User: The target is an HPt (histidine-containing phosphotransfer) domain-containing protein from Inhella.

Target sequence: MSEGAMLDPQAWAELQALDPDGSQGLMQRLGEAFERTLQRLEPELEAALTGLGADTDPLRRCAHTLKSACANLAALQLAAQWQAIEQQCKEGRREGVEAQVAQARLALKALQDTLRSRA

Starting nanobody, numbered sequentially along the chain: QVQLQESGGGLVQAGGSLRLSCAASGTIVSINNVGWYRQAPGKERELVAGIFGIDIAAYADSVKGRFTISRDNAKNTVYLQMNSLKPEDTAVYYCAVGSSLTRRRDTGFNYWGQGTQVTVSS

Folding the sequences together gives this model.
Amino acid sequence: MSEGAMLDPQAWAELQALDPDGSQGLMQRLGEAFERTLQRLEPELEAALTGLGADTDPLRRCAHTLKSACANLAALQLAAQWQAIEQQCKEGRREGVEAQVAQARLALKALQDTLRSRA
Amino acid sequence: QVQLQESGGGLVQAGGSLRLSCAASGTIVSINNVGWYRQAPGKERELVAGIFGIDIAAYADSVKGRFTISRDNAKNTVYLQMNSLKPEDTAVYYCAVGSSLTRRRDTGFNYWGQGTQVTVSS
């Protein structure tokens, strides 16, 4: 799996251009914020999946946060996956959502591994 | 419908200060990245300051130490404090709000203002 396939090349280049020598620690700080968000959301995401049959809104909120977290790192395709989950939850549709979340979580893990290998 | 309106530009002498504001309709400032771009005549827009996520601010080298980006989520407003202005800072300044601060408009998540002129005379 290529690291470039997960990160949008233009968005990534713009982030790097803002801190090209790393003196602001931008990419490190973004990576650390991403890790904190994943850690905070893990129990919320599990609870949202457990309660999905009764209420889609908890999953909608998690998806919204994960969409933004991925976009901050130029992971725009993964951000779009979370946006699709968010939209489906807004509409109250549950069909296929658990499978979509499982796929997006695998991609989150891959992104996390990619960011750690660059640290 | 979301609209962004910049204000606070104008003519100022070198060494002076200006504070730009970007007022947004709706509630998008609190949940998105925010940034300021500038475009000088004949050049591409460049990102000069951004806040990524909750509180990660970063600045282009050309403005670091002189410019400060901030936001007030209660007022749905983004600010750029510009101190020690130089003639090289002359440009149209645009605010941007969205999930990504890139110049790509096909993501569907970015909003841009109309721009405000900053002119720094020597």
């Amino acid at each position: 799996m290529s690291e470039g396939a997960m990160l949008d090349p233009q968005a990534w280049a713009e982030l790097q251009a803002l801190d090209p020598d790393g003196s602001q620690g931008l990419m490190q700080r973004l990576g650390e914020a991403f890790e904190r968000t994943l850690q905070r959301l893990e129990p919320e995401l599990e609870a949202a999946l457990t309660g999905l049959g009764a209420d889609t809104d908890p999953l909608r909120r998690c998806a919204h946060t994960l969409k933004s977290a991925c976009a901050n790192l130029a992971a725009l395709q993964l951000a779009a996956q979370w946006q699709a989950i968010e939209q489906q939850c807004k509409e109250g549709r549950r069909e296929g959502v658990e499978a979509q979340v499982a796929q997006a979580r695998l991609a989150l893990k891959a992104l996390q591994d990619t960011l750690r290998s660059r640290a | 419908q979301v609209q962004l309106q910049e204000s606070g530009g104008g003519l100022v002498q070198a060494g002076g200060s200006l504070r730009l504001s970007c007022a947004a309709s709706g509630t998008i400032v609190s949940i998105n990245n925010v940034g300021w771009y500038r475009q000088a005549p004949g050049k591409e827009r460049e990102l000069v300051a951004g806040i990524f996520g909750i509180d990660i601010a970063a600045y282009a080298d050309s403005v670091k130490g002189r410019f400060t980006i901030s936001r007030d989520n209660a007022k749905n407003t983004v600010y750029l404090q510009m101190n020690s202005l130089k003639p090289e800072d002359t440009a149209v300044y645009y605010c941007a709000v969205g999930s990504s601060l890139t110049r790509r408009r096909d993501t569907g998540f970015n909003y841009w203002g109309q721009g405000t002129q900053v002119t720094v005379s020597s």

Reply: Nothing here is measured in a lab; every structure and every effect is a computational prediction.

User: The binder's S99, in CDR3, grazes target A71 and N72. Quick sanity check on S to P at position 99: predicted gain, loss, or wash?

Reply: Wash, so the baseline stays. Proline rests against target S68, but binder A57 loses its backbone hydrogen bond to target R29, perhaps offsetting that.

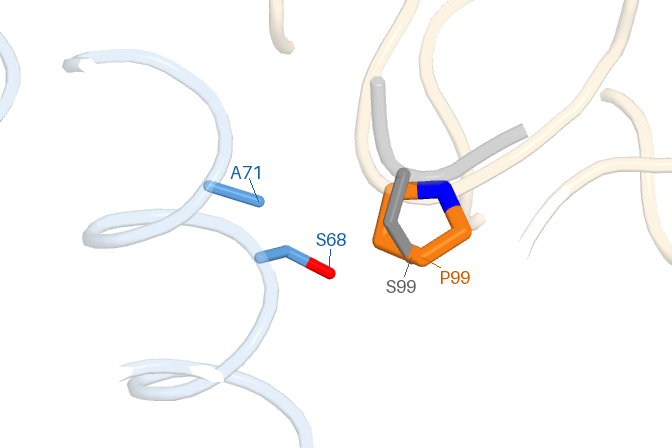
S to P at position 99 beside target S68 and A71, with the old side chain gray, the new one orange and target residues blue. These views use one predicted model apiece and draw its polar contacts as dashes; the text goes by what most predictions agree on, which may be fewer bonds.

User: That A57 sits in CDR2. State whether A to T at position 57 is predicted to be favourable or unfavourable.

Reply: Favourable, and this becomes the baseline. Threonine only brushes target Q24 and R29, which hardly explains the gain. The benefit may be indirect: binder S100 now hydrogen-bonds to the backbone of target A71, and binder R103 packs against target E14.

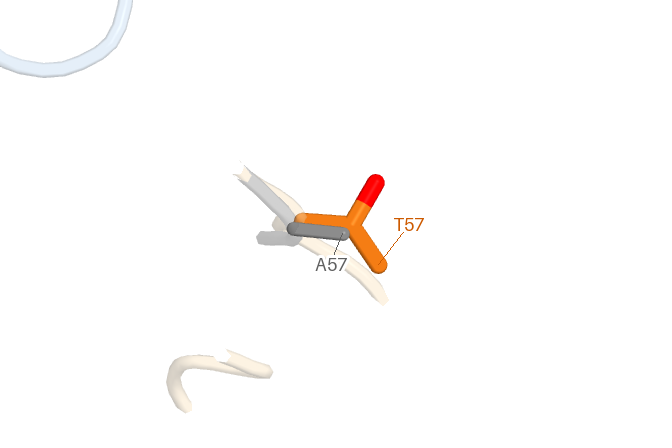
A to T at position 57, with no target residue close enough to draw.

User: R103, in CDR3, also holds target E14 by a salt bridge and a backbone hydrogen bond. Does predicted binding survive R to S at position 103 intact?

Reply: No, it weakens, and arginine stays. Serine makes no lasting contact, probably being too short and uncharged to hold the glutamate as arginine does.

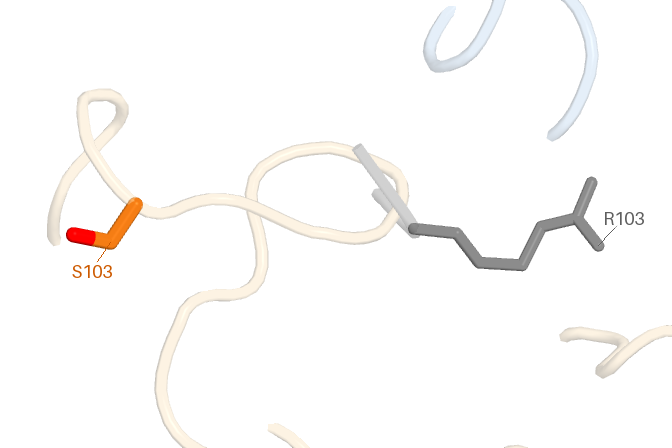
R to S at position 103, with the old binder overlaid on the new pose and no target residue near enough to draw.

User: The binder's F52, in CDR2, nestles among target L15, L18, L26 and L30. Characterise the predicted effect of F to L at position 52.

Reply: Strongly unfavourable, so phenylalanine stays. Leucine reaches only L30, and the binder's S100 loses its bond to target A71. This hydrophobic patch seems to need the breadth of the aromatic ring.

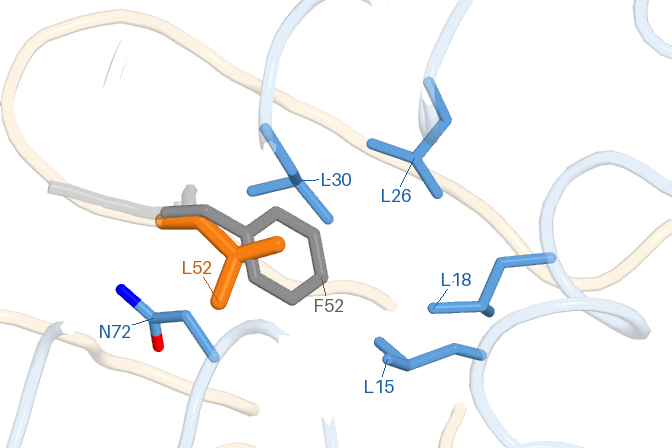
F to L at position 52, with target L15, L18, L26, L30 and N72.

User: T107, in CDR3, only skims target L76 and Q83. Does T to Y at position 107 render the binder less effective in the prediction?

Reply: No, more effective, and this is the new baseline. Tyrosine lies against target L76, Q77 and A80, likely covering helical surface that threonine leaves exposed.

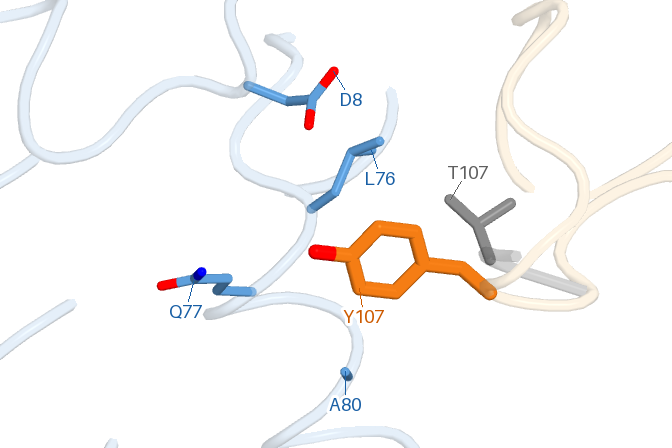
T to Y at position 107, with target D8, L76, Q77 and A80.

User: On this baseline, binder R103 still grips target E14. Does R to S at position 103 reduce predicted binding here?

Reply: Yes, it reduces it, and arginine stays. Serine now hydrogen-bonds to target Q10 and E14, but the packing and salt bridge go, and binder Y107 slips off target Q77. Hydrogen bonds alone apparently cannot replace a long, positive side chain.

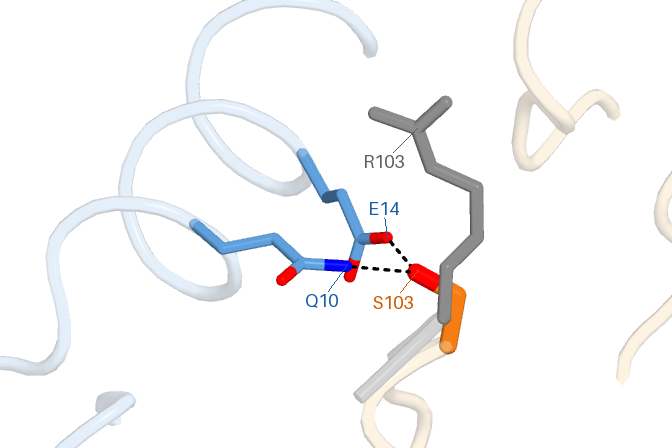
R to S at position 103, with target Q10 and E14.

User: The next mutant combines D to A at position 55, Y to N at 59, S to N at 99 and R to Y at 104. Binder D55 grazes target R29, Y59's backbone bonds to target Q24, and S99 touches target S68. Binder R104 meets target Q10 and L76 and salt-bridges D8. Predicted gain, loss, or wash?

Reply: A large loss, so none is kept. The binder's placement is too uncertain to read new contacts. Removing the charge opposite D8 may contribute, but no replacement can be singled out.

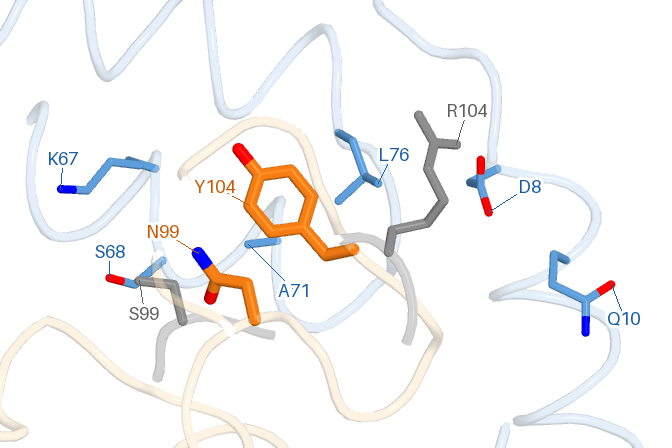
R to Y at position 104 and S to N at 99, with target D8, Q10, K67, S68, A71 and L76.

User: In CDR3, T102 and R103 bond to target E14, Y107 covers target L76, Q77 and A80, and F109 contacts target K67, A71, L76, A79 and A80. Taken together, are T to R at position 102, R to L at 103, Y to S at 107 and F to L at 109 predicted to be favourable or unfavourable?

Reply: Unfavourable, and the baseline stands. The binder shifts, and R102 reaches target L76 and salt-bridges D8, while the other three new residues find no stable partner. That ion pair probably cannot repay the loss of two rings and R103.

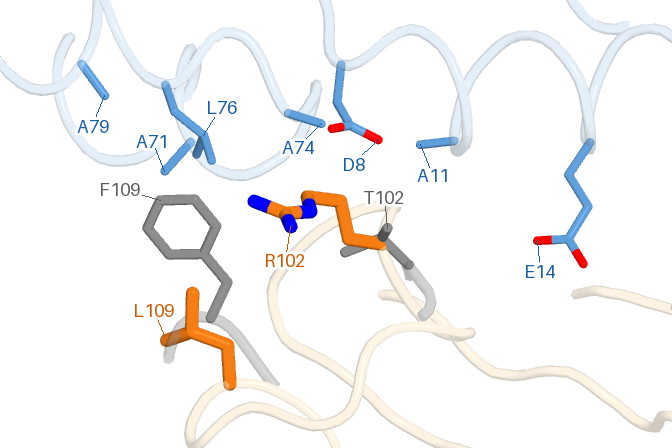
T to R at position 102 and F to L at 109, with target D8, A11, E14, A71, A74, L76 and A79.

User: Binder G53, in CDR2, has no regular contact, while Y59, S99 and Y107 sit as before. Does predicted binding survive G to S at position 53, Y to V at 59, S to M at 99 and Y to S at 107 intact?

Reply: No, it weakens sharply, and all are dropped. S53 skims target L30, A33 and N72, V59 keeps the backbone bond, and M99 lies along target K67, S68 and A71. However, S107 loses its hold and binder S100 leaves A71. Losing the ring at 107 plausibly explains part of the decline.

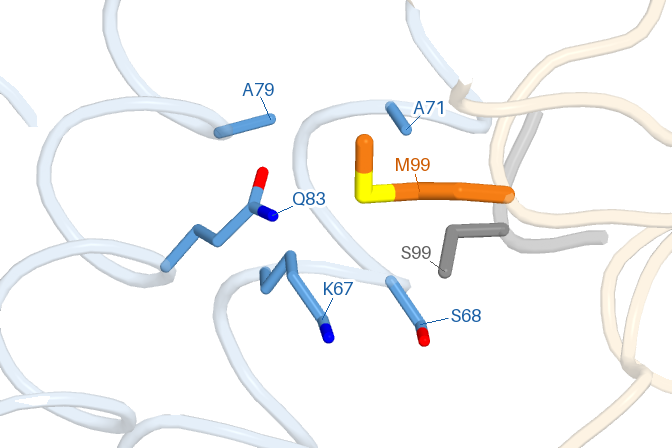
S to M at position 99, with target K67, S68, A71, A79 and Q83.

User: Binder N33, in CDR1, hydrogen-bonds to target N72, and A58 touches target L18 and L26. Binder S100 holds target A71, and L101 grazes target E14. Characterise the predicted effect of N to R at position 33, A to I at 58, S to L at 100 and L to M at 101.

Reply: Strongly unfavourable, so the baseline stays. I58 adds target Q24 and M101 finds target K67 and A79, but R33 and L100 lose their hydrogen bonds. The binder shifts, drawing its F52 off target L26 and L30, perhaps because the added bulk prevents close seating.

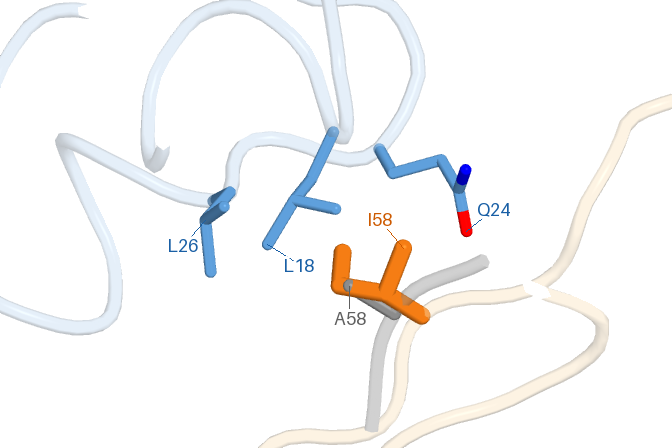
A to I at position 58, with target L18, Q24 and L26.

User: Binder N33, S99 and S100 still meet target N72, S68 and A71 respectively, while R105, in CDR3, has no settled partner. Do N to S at position 33, S to P at 99, S to G at 100 and R to G at 105 render the binder less effective in the prediction?

Reply: No, far more effective, and all four enter the baseline. S33 keeps the N72 bond, P99 lies against target K67, S68 and A71, and binder F52 gains target N72. G100 only brushes A71 and N72, and G105 stays free. Proline alone is neutral in the starting design, so it may need smaller, more flexible neighbours, though the credit cannot be divided.

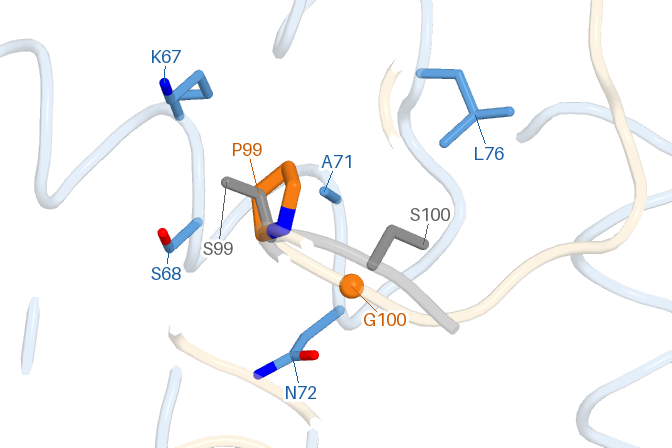
S to P at position 99 and S to G at 100, with target K67, S68, A71, N72 and L76.

User: In this baseline, binder T57 has a backbone hydrogen bond to target R29. Does T to H at position 57 reduce predicted binding?

Reply: No, binding holds, and threonine stays. Histidine keeps the same bond, which presumably tolerates the swap because it uses the main chain.

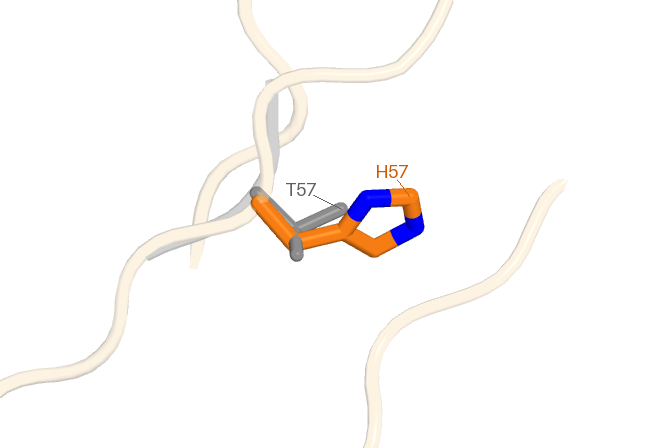
T to H at position 57, with no target residue within drawing range.

User: In CDR1, S30 grazes target H64 and S33 bonds to target N72. Binder L101 skims target E14, which R103 grips. Quick check on S to T at position 30, S to T at 33, L to I at 101 and R to Y at 103: predicted gain, loss, or wash?

Reply: A large loss, and none is kept. Both threonines preserve the old contacts and I101 reaches target L15, but Y103 has no lasting partner and binder F52 leaves N72. Losing R103 is a likely contributor, given the serine mutants.

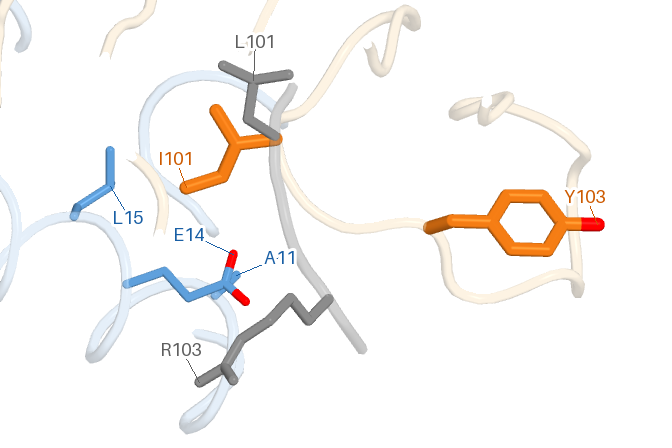
R to Y at position 103 and L to I at 101, with target A11, E14 and L15 and the old binder overlaid on the new pose.

User: With binder R103 paired to target E14, state whether R to K at position 103 is predicted to be favourable or unfavourable.

Reply: Neither; it looks neutral, and arginine stays. Lysine keeps the packing and backbone bond to E14 without a clear salt bridge. A long, positive side chain thus seems to matter more than that exact pairing.

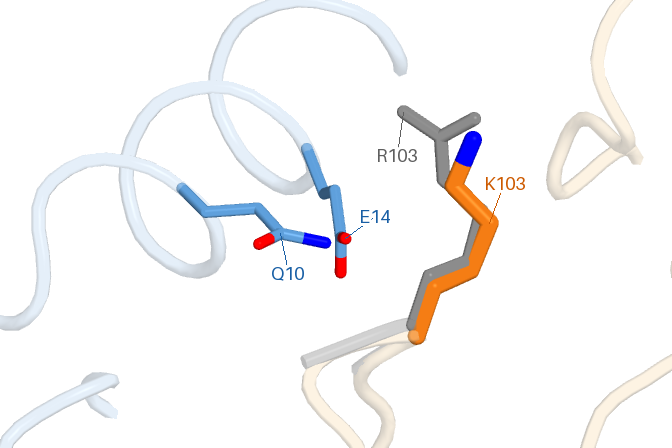
R to K at position 103, with target Q10 and E14.

User: Binder S33 bonds to target N72, P99 covers target K67, S68 and A71, and R103 holds target E14. Binder V34, in CDR1, has no regular contact. Does predicted binding survive S to N at position 33, V to A at 34, P to A at 99 and R to S at 103 intact?

Reply: No, it weakens greatly, and the baseline stands. N33 keeps the N72 bond, but A34, A99 and S103 have no stable contacts. The binder shifts, and its T102 lets go of E14. Disturbing two CDR3 footholds together probably contributes.

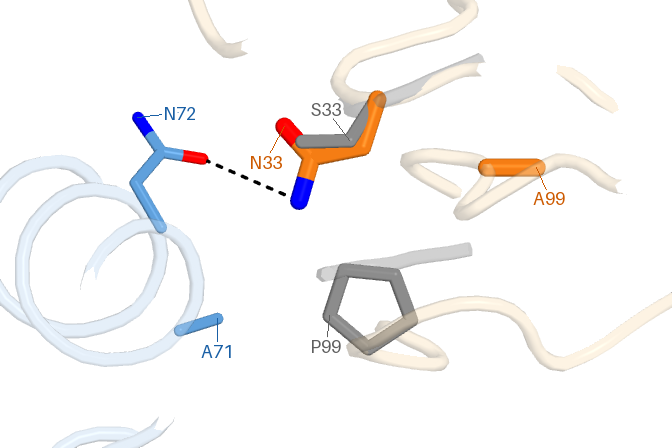
P to A at position 99 and S to N at 33, with target A71 and N72 and the old binder overlaid on the new pose.

User: Which design comes out best, and what does this target want?

Reply: The best carries S33, T57, P99, G100, G105 and Y107. It is predicted to bind far better than the start, with a confidently modelled interface.

Final sequence: QVQLQESGGGLVQAGGSLRLSCAASGTIVSINSVGWYRQAPGKERELVAGIFGIDITAYADSVKGRFTISRDNAKNTVYLQMNSLKPEDTAVYYCAVGPGLTRRGDYGFNYWGQGTQVTVSS

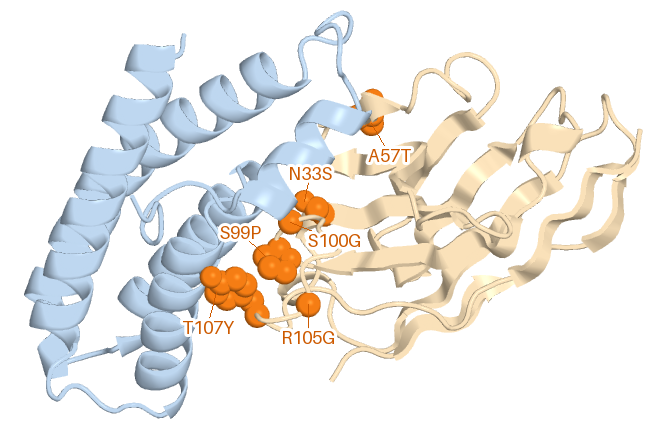
The final complex, with the target pale blue, the binder pale orange and side chains that differ from the start as orange spheres.

The predictions favor an aromatic ring at binder position 52 over the target's leucine patch, and another at 107 against target L76, Q77 and A80, alongside the binder's F109. They favor arginine or lysine at 103 facing target E14, which binder T102 also bonds. Binder S33, P99, G100 and G105 are favored as a set, with the first three at the helix running from target K67 to N72. Threonine or histidine serves at 57, and binder R104 pairs with target D8, though its value is never isolated.

Avoid leucine at 52 and serine at 103. With less certainty, since these changes come only in combinations, avoid stripping the rings from 107 and 109 or crowding 33, 58 and 100 with bulky side chains.